# Fitting a nanobody to the helices of an Hpt domain

How can a binder cover oily side chains without stranding the charged and polar groups beside them? That is the problem posed by a helical site on the Hpt domain-containing protein from Flavobacteriales bacterium, where leucine, methionine and tyrosine mix with arginine, glutamate and glutamine.

Target sequence: MQHHHTQLEQLRTLCNGDVERMKRYITMFLQGTPQVLEQMRADQVAGQLESLARNAHGLKPQAAYMGATVLNEQLQRLEQLGREGDLQGSVSALDECVRTHAAVMDELKALLDQL

Starting nanobody, 119 residues: QVQLVESGGGMVQPGGSLRLSCAASGFTFSKYYMSWVRRAPGKGPEWVSYINPDGGVTLYADSVKGRFTISRDNAKNTLYLQMNSLKPEDTALYYCARENFYYLGFDYWGQGTQVTVSS

Computed backbone of the complex, before any changes:
Amino acid sequence: MQHHHTQLEQLRTLCNGDVERMKRYITMFLQGTPQVLEQMRADQVAGQLESLARNAHGLKPQAAYMGATVLNEQLQRLEQLGREGDLQGSVSALDECVRTHAAVMDELKALLDQL
Amino acid sequence: QVQLVESGGGMVQPGGSLRLSCAASGFTFSKYYMSWVRRAPGKGPEWVSYINPDGGVTLYADSVKGRFTISRDNAKNTLYLQMNSLKPEDTALYYCARENFYYLGFDYWGQGTQVTVSS
């Protein structure tokens, strides 16, 4: 049994089966999301939890379009911790997001090559 | 307030070249993915190419790969499309479009510039 961190059927439906649109949106995820996560870590280290929460909130649609359900749930938890001011809780929550995001990135790179 | 103004279209023979420009204003150009989209006579819009905010990542439709080059000059708020080895099927109205990274899709378009490739 193979475990997946992504599911492209939602993206395929959004794109009406247009593979070129799917490739475009996958490429945008791959290029753009690492920088957002780097900013989230910087905000956490600086204690700027409202900014952390805003960036976690903003990434949820991207995770949802890629069918990255675990990442989406982790981002929702991280957003909540940031709004609650729970700096200590946010450390482990962001660590989880970073690990899941790396797995999502690897899967999307492989899937992009197959399209 | 957001404005995208395309230019550089014209009539050219097959095998020729054109360079399109898109002047952007009313927003922080350097923060946005930008695309070229074309509409051939009697057809719907066809995405041509995009470029990321800093210009380091580009993507092309298969129909133009190897012939077209997208670029940007963030100091001049200008997007470019260099079109080489033009074919009659490249005849279209070419639009500059601003991408929305988070919610996917285009939120602003220019008026378009006409490219006609014929003998």

Nothing here is measured: all structures and effects on binding are a model's predictions. Numbering runs sequentially along each chain, not by an antibody scheme, and residues belong to the binder unless marked as the target's. Each design is compared with the working design, the best so far.

## 1. L104R

Problem: L104, in the CDR3 loop, rests against target L14, Y25 and Y65. What is your verdict on L104R: a help, a hindrance, or neither?

Solution: A large predicted hindrance. The model finds no reliable placement for the binder, probably because a charged group suits this hydrophobic patch poorly. L104 stays.

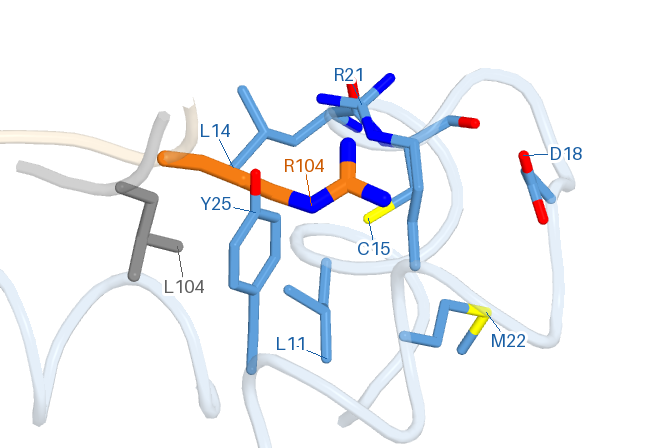
L104R overlaid on the earlier pose near target L14 and Y25, with the old side chain gray, the new one orange and target residues blue. Here and below, any dashes link polar atoms that lie close in one sampled model; the text goes by what most predictions agree on, which may be fewer bonds.

## 2. Y33F

Problem: Y33 in CDR1 touches target M28. True or false: Y33F would impair recognition of the target?

Solution: False; predicted recognition stays about level, so Y33 remains. F33 meets target M28, Q31 and G32. Elsewhere, N52 gains a hydrogen bond to target Q31, D62 a backbone hydrogen bond with target E20, and F101 a contact with target L59. The hydroxyl seems dispensable, and the extra contacts bring no clear advantage.

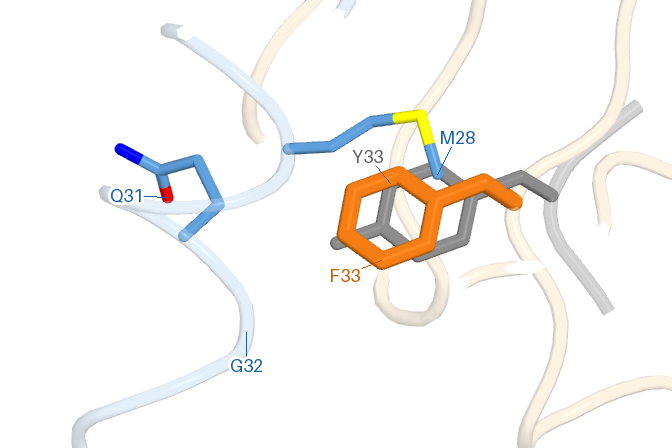
Y33F beside target M28, Q31 and G32.

## 3. L59Y

Problem: The binder's L59, in CDR2, lies against target R24. Choose one label for L59Y: beneficial, detrimental, or neutral?

Solution: Neutral, by prediction, and L59 stays. Y59 touches target T27 in a shifted pose. Hydrogen bonds form from Y50 to target Q31, from D54 to target Q35 and, through backbone, between Y102 and target Y65. However, F101 loses its contact with target G32 and its backbone bond with target Q62, while Y102 leaves target G58. Gains and losses plausibly cancel.

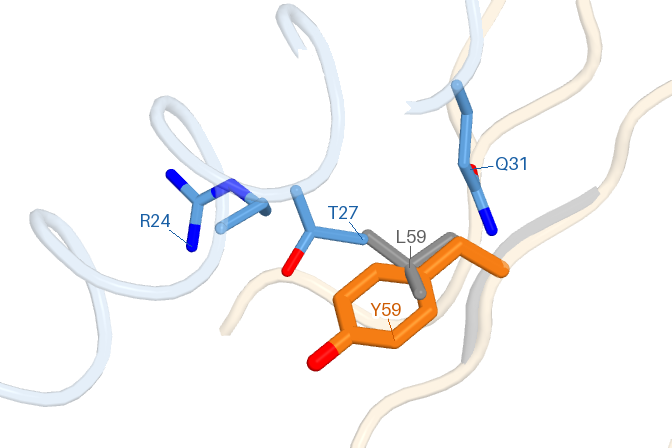
L59Y near target R24, T27 and Q31, with the old binder overlaid on the new pose.

## 4. Y103G

Problem: Y103 in CDR3 sits against target P61. Would Y103G help binding, hinder it, or do neither?

Solution: It is predicted to hinder greatly, and no dependable pose emerges. Glycine removes the side chain and frees the backbone, either of which could unsettle the loop.

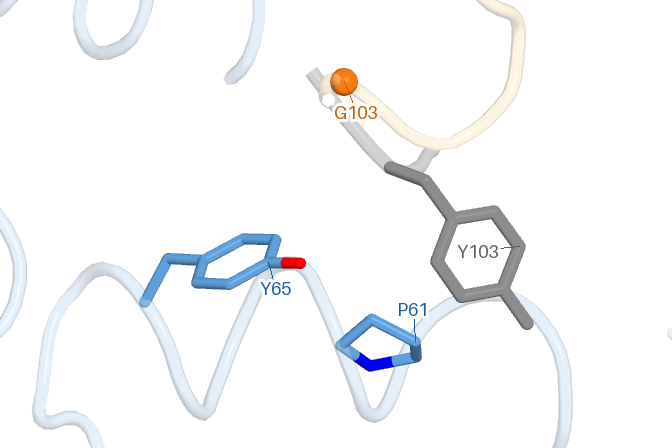
Y103G overlaid on the earlier pose beside target P61 and Y65.

## 5. E99R

Problem: E99 in CDR3 forms a salt bridge with target R24. The claim is that E99R would impair recognition. True?

Solution: True; modelled recognition suffers badly, and the binder's placement becomes uncertain. Reversing the charge likely turns attraction to target R24 into repulsion.

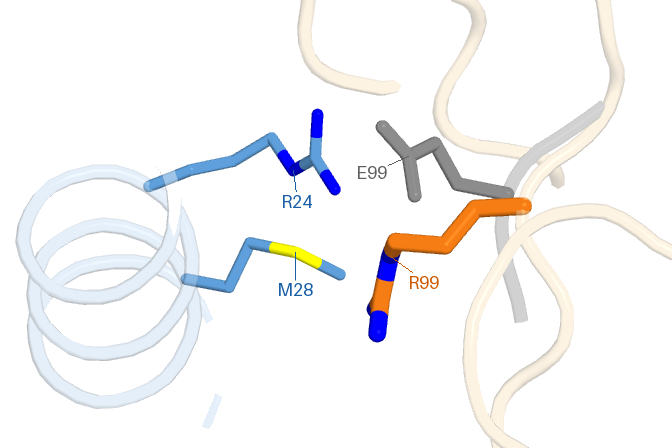
E99R overlaid on the earlier pose beside target R24 and M28.

## 6. Y102M

Problem: Y102 in CDR3 lies over target G58. Is Y102M beneficial, detrimental, or neutral?

Solution: Detrimental in the prediction, with no trustworthy pose to inspect. Glycine leaves an open patch on a helix, which a flat ring may cover better than flexible methionine.

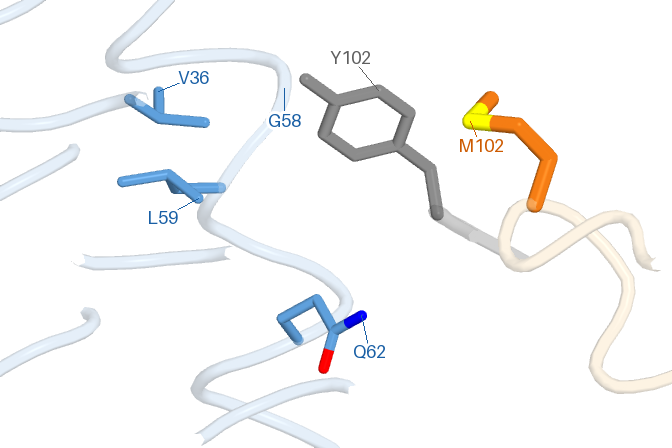
Y102M overlaid on the earlier pose near target V36, G58, L59 and Q62.

## 7. Y103L

Problem: The working design still has Y103 against target P61. How do you judge Y103L: a help, a hindrance, or neither?

Solution: A predicted hindrance. The model cannot settle on a complex, suggesting that hydrophobic character alone does not replace what tyrosine supplies.

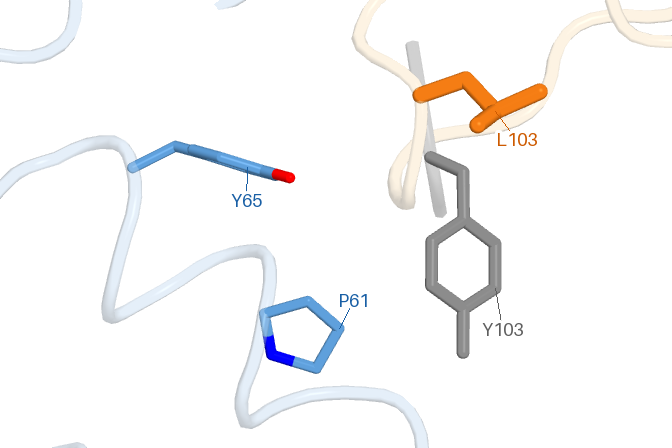
Y103L beside target P61 and Y65.

## 8. Y103E

Problem: Y103E exchanges that same ring on target P61 for an acidic side chain. Is it true that this would impair recognition?

Solution: Not true; predicted recognition improves, and Y103E enters the working design. E103 still touches target P61, while the salt bridge between E99 and target R24 disappears. These contacts do not explain the gain. Perhaps the position suits a side chain with reach and a polar tip, which glutamate and tyrosine share.

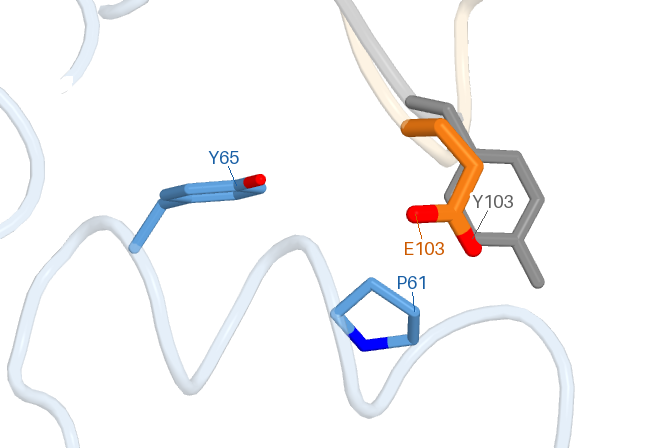
Y103E beside target P61 and Y65.

## 9. G105I

Problem: G105 in CDR3 makes a backbone hydrogen bond with target Y25. Which label fits G105I: beneficial, detrimental, or neutral?

Solution: Strongly detrimental, the model predicts, and it offers no firm pose. Bulky, branched isoleucine may crowd the loop or prevent the backbone shape that this bond needs.

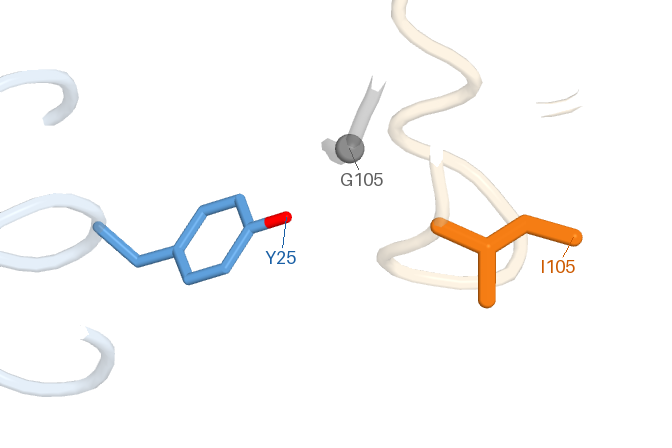
G105I beside target Y25.

## 10. Y33I

Problem: Y33 rests its ring on target M28. Your verdict on Y33I: a help, a hindrance, or neither?

Solution: A major hindrance to computed binding, leaving the pose unresolved. Since phenylalanine is tolerated here, the flat ring probably matters more than oiliness does.

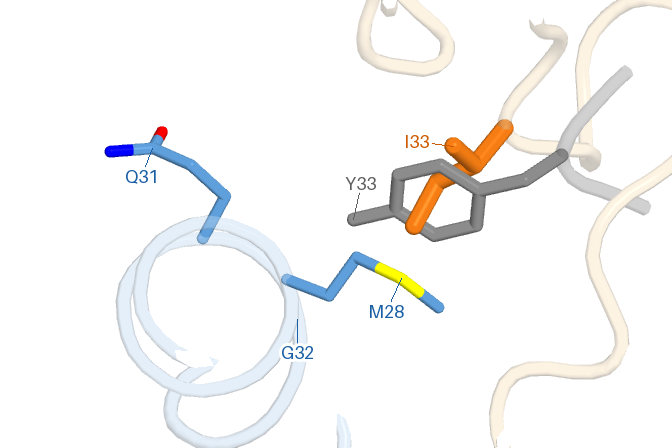
Y33I beside target M28, Q31 and G32.

## 11. E103V

Problem: E103 contacts target P61. True or false: E103V would impair recognition?

Solution: True; predicted recognition falls sharply, so E103 stays. No reliable complex emerges. Like glycine and leucine, valine lacks an extended polar end, which may be their shared shortcoming.

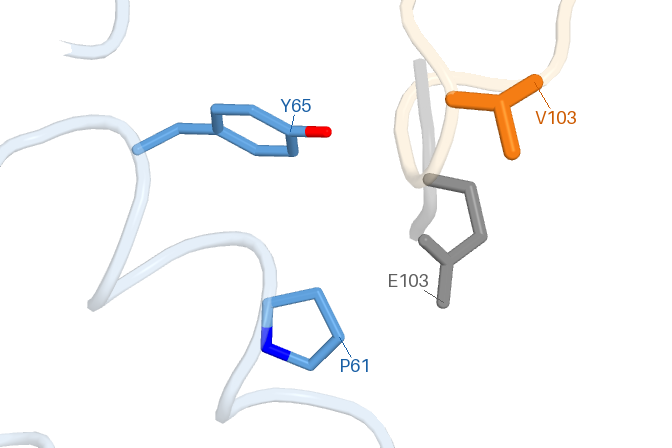
E103V overlaid on the earlier pose beside target P61 and Y65.

## 12. F101E

Problem: F101 in CDR3 nestles against target M28, G32 and T33, and shares a backbone hydrogen bond with target Q62. Would you call F101E beneficial, detrimental, or neutral?

Solution: Highly detrimental to predicted binding, with no convincing placement. Burying a carboxylate where the ring sits would likely strip away its water without supplying a countercharge.

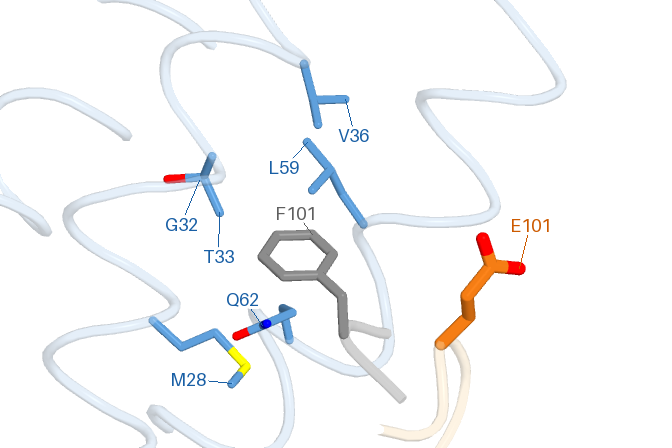
F101E overlaid on the earlier pose near target M28, G32, T33 and Q62.

## 13. F101T

Problem: F101T puts a small, uncharged side chain in place of the ring on target M28, G32 and T33. Does it help, hinder, or do neither?

Solution: It hinders severely in the model, and the pose is again uncertain. Charge therefore seems not to be the only issue at this position, as threonine probably leaves the space underfilled.

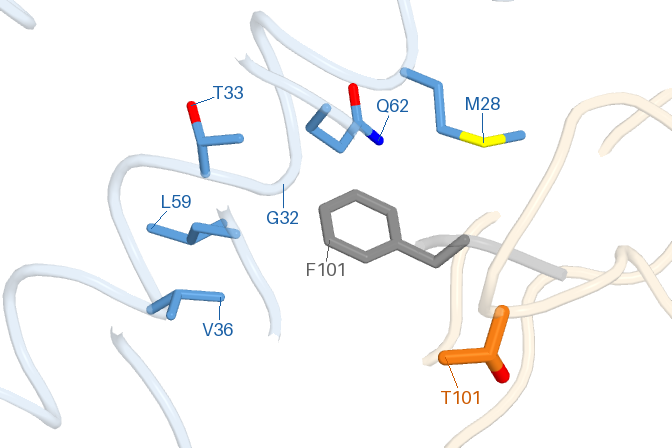
F101T overlaid on the earlier pose near target M28, G32, T33 and Q62.

## 14. V57T

Problem: V57 in CDR2 touches target Q31. Suppose V57T is said to impair recognition. Is that true?

Solution: True, and the predicted loss is large, with no secure pose. Threonine nearly matches valine's shape but trades a methyl for a hydroxyl, so the contact may need to be nonpolar. That contact alone hardly explains the size of the effect.

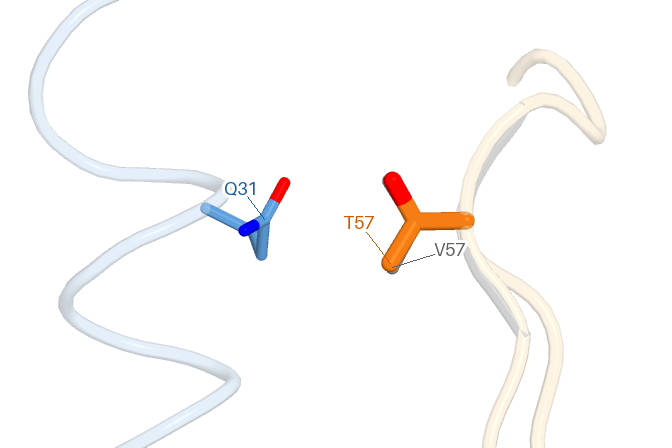
V57T overlaid on the earlier pose beside target Q31.

## 15. Y32S

Problem: Y32 in CDR1 makes no lasting contact with the target. Pick a label for Y32S: beneficial, detrimental, or neutral?

Solution: Beneficial by a wide predicted margin, making the working design Y32S/Y103E. S32 has no consistent target contact either, but the salt bridge between E99 and target R24 returns. The effect appears indirect: a smaller side chain may give the loops room to settle.

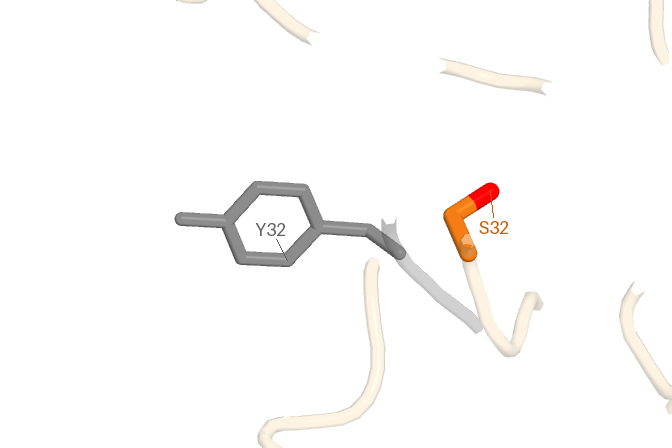
Y32S, with no target residue near enough to be drawn.

## 16. F101N

Problem: F101 now touches target V36 as well as M28, G32 and T33, and keeps its backbone bond with target Q62. Is F101N a help, a hindrance, or neither?

Solution: A large hindrance to predicted binding, with no dependable pose. Asparagine, like glutamate and threonine, is smaller and more polar than phenylalanine, which points to a need for nonpolar bulk.

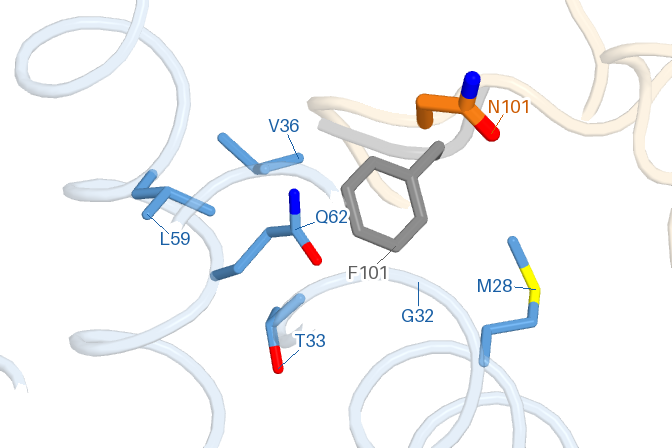
F101N among target M28, G32, T33, V36, L59 and Q62.

## 17. Y33H

Problem: Y33 still leans on target M28. True or false: Y33H would impair recognition?

Solution: False; recognition is predicted to improve, and Y33H is kept. H33 touches target M28 and Q31. Elsewhere, W47 gains contact with target E20, Y50 with target T27 and N52 with target Q31, while L104 leaves target L14. Histidine keeps the flat ring that isoleucine lacks, and being smaller than tyrosine or phenylalanine, it may let neighboring residues approach more closely.

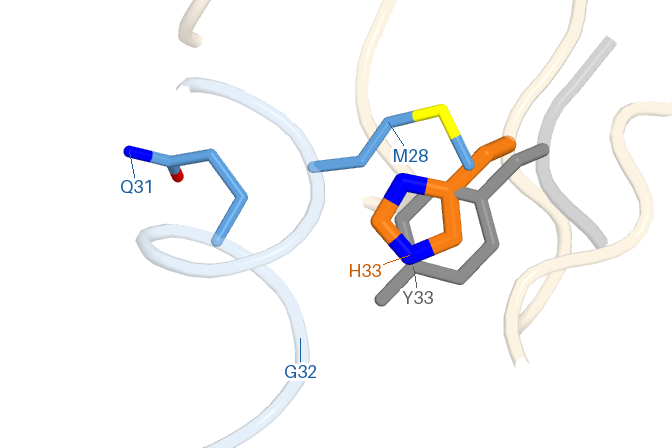
Y33H beside target M28, Q31 and G32.

## What the target asks of a binder

The best design overall is Y32S/Y33H/Y103E. Its predicted binding is far better than that of the starting nanobody, and its interface is modelled with confidence.

Final sequence: QVQLVESGGGMVQPGGSLRLSCAASGFTFSKSHMSWVRRAPGKGPEWVSYINPDGGVTLYADSVKGRFTISRDNAKNTLYLQMNSLKPEDTALYYCARENFYELGFDYWGQGTQVTVSS

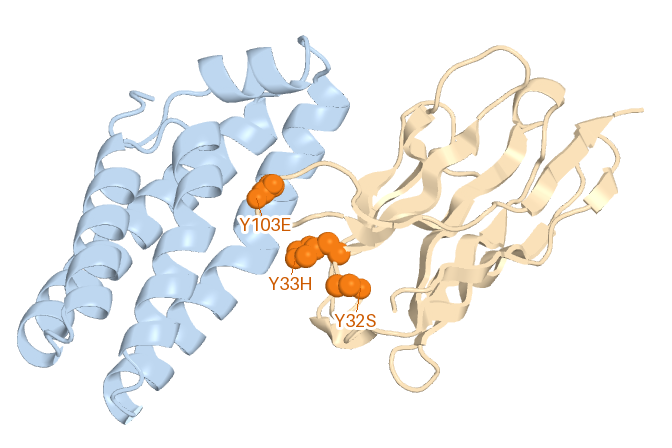
The final complex, with the target pale blue, the binder pale orange and the side chains of Y32S/Y33H/Y103E as orange spheres.

The predictions favor a CDR3 with large hydrophobic anchors: F101 among target M28, G32, T33, L59 and Q62, the ring of Y102 over target V36 and G58, and L104 against target Y25 and Y65. Polar links accompany them, with acidic E99 paired to target R24 and backbone hydrogen bonds joining F101 to target Q62 and G105 to target Y25. Framework W47 and CDR2 residues Y50, N52, V57 and L59 cover the target stretch from E20 to Q31.

Around this core, the model prefers a flat ring at binder position 33, with histidine the best tried, and serine over tyrosine at 32. Glutamate is favored at 103, although it has no steady target contact in the final complex.

The substitutions to avoid, by these predictions, are smaller polar residues at 101, methionine at 102, arginine at 99 or 104, isoleucine at 33 or 105, threonine at 57, and glycine, leucine or valine at 103.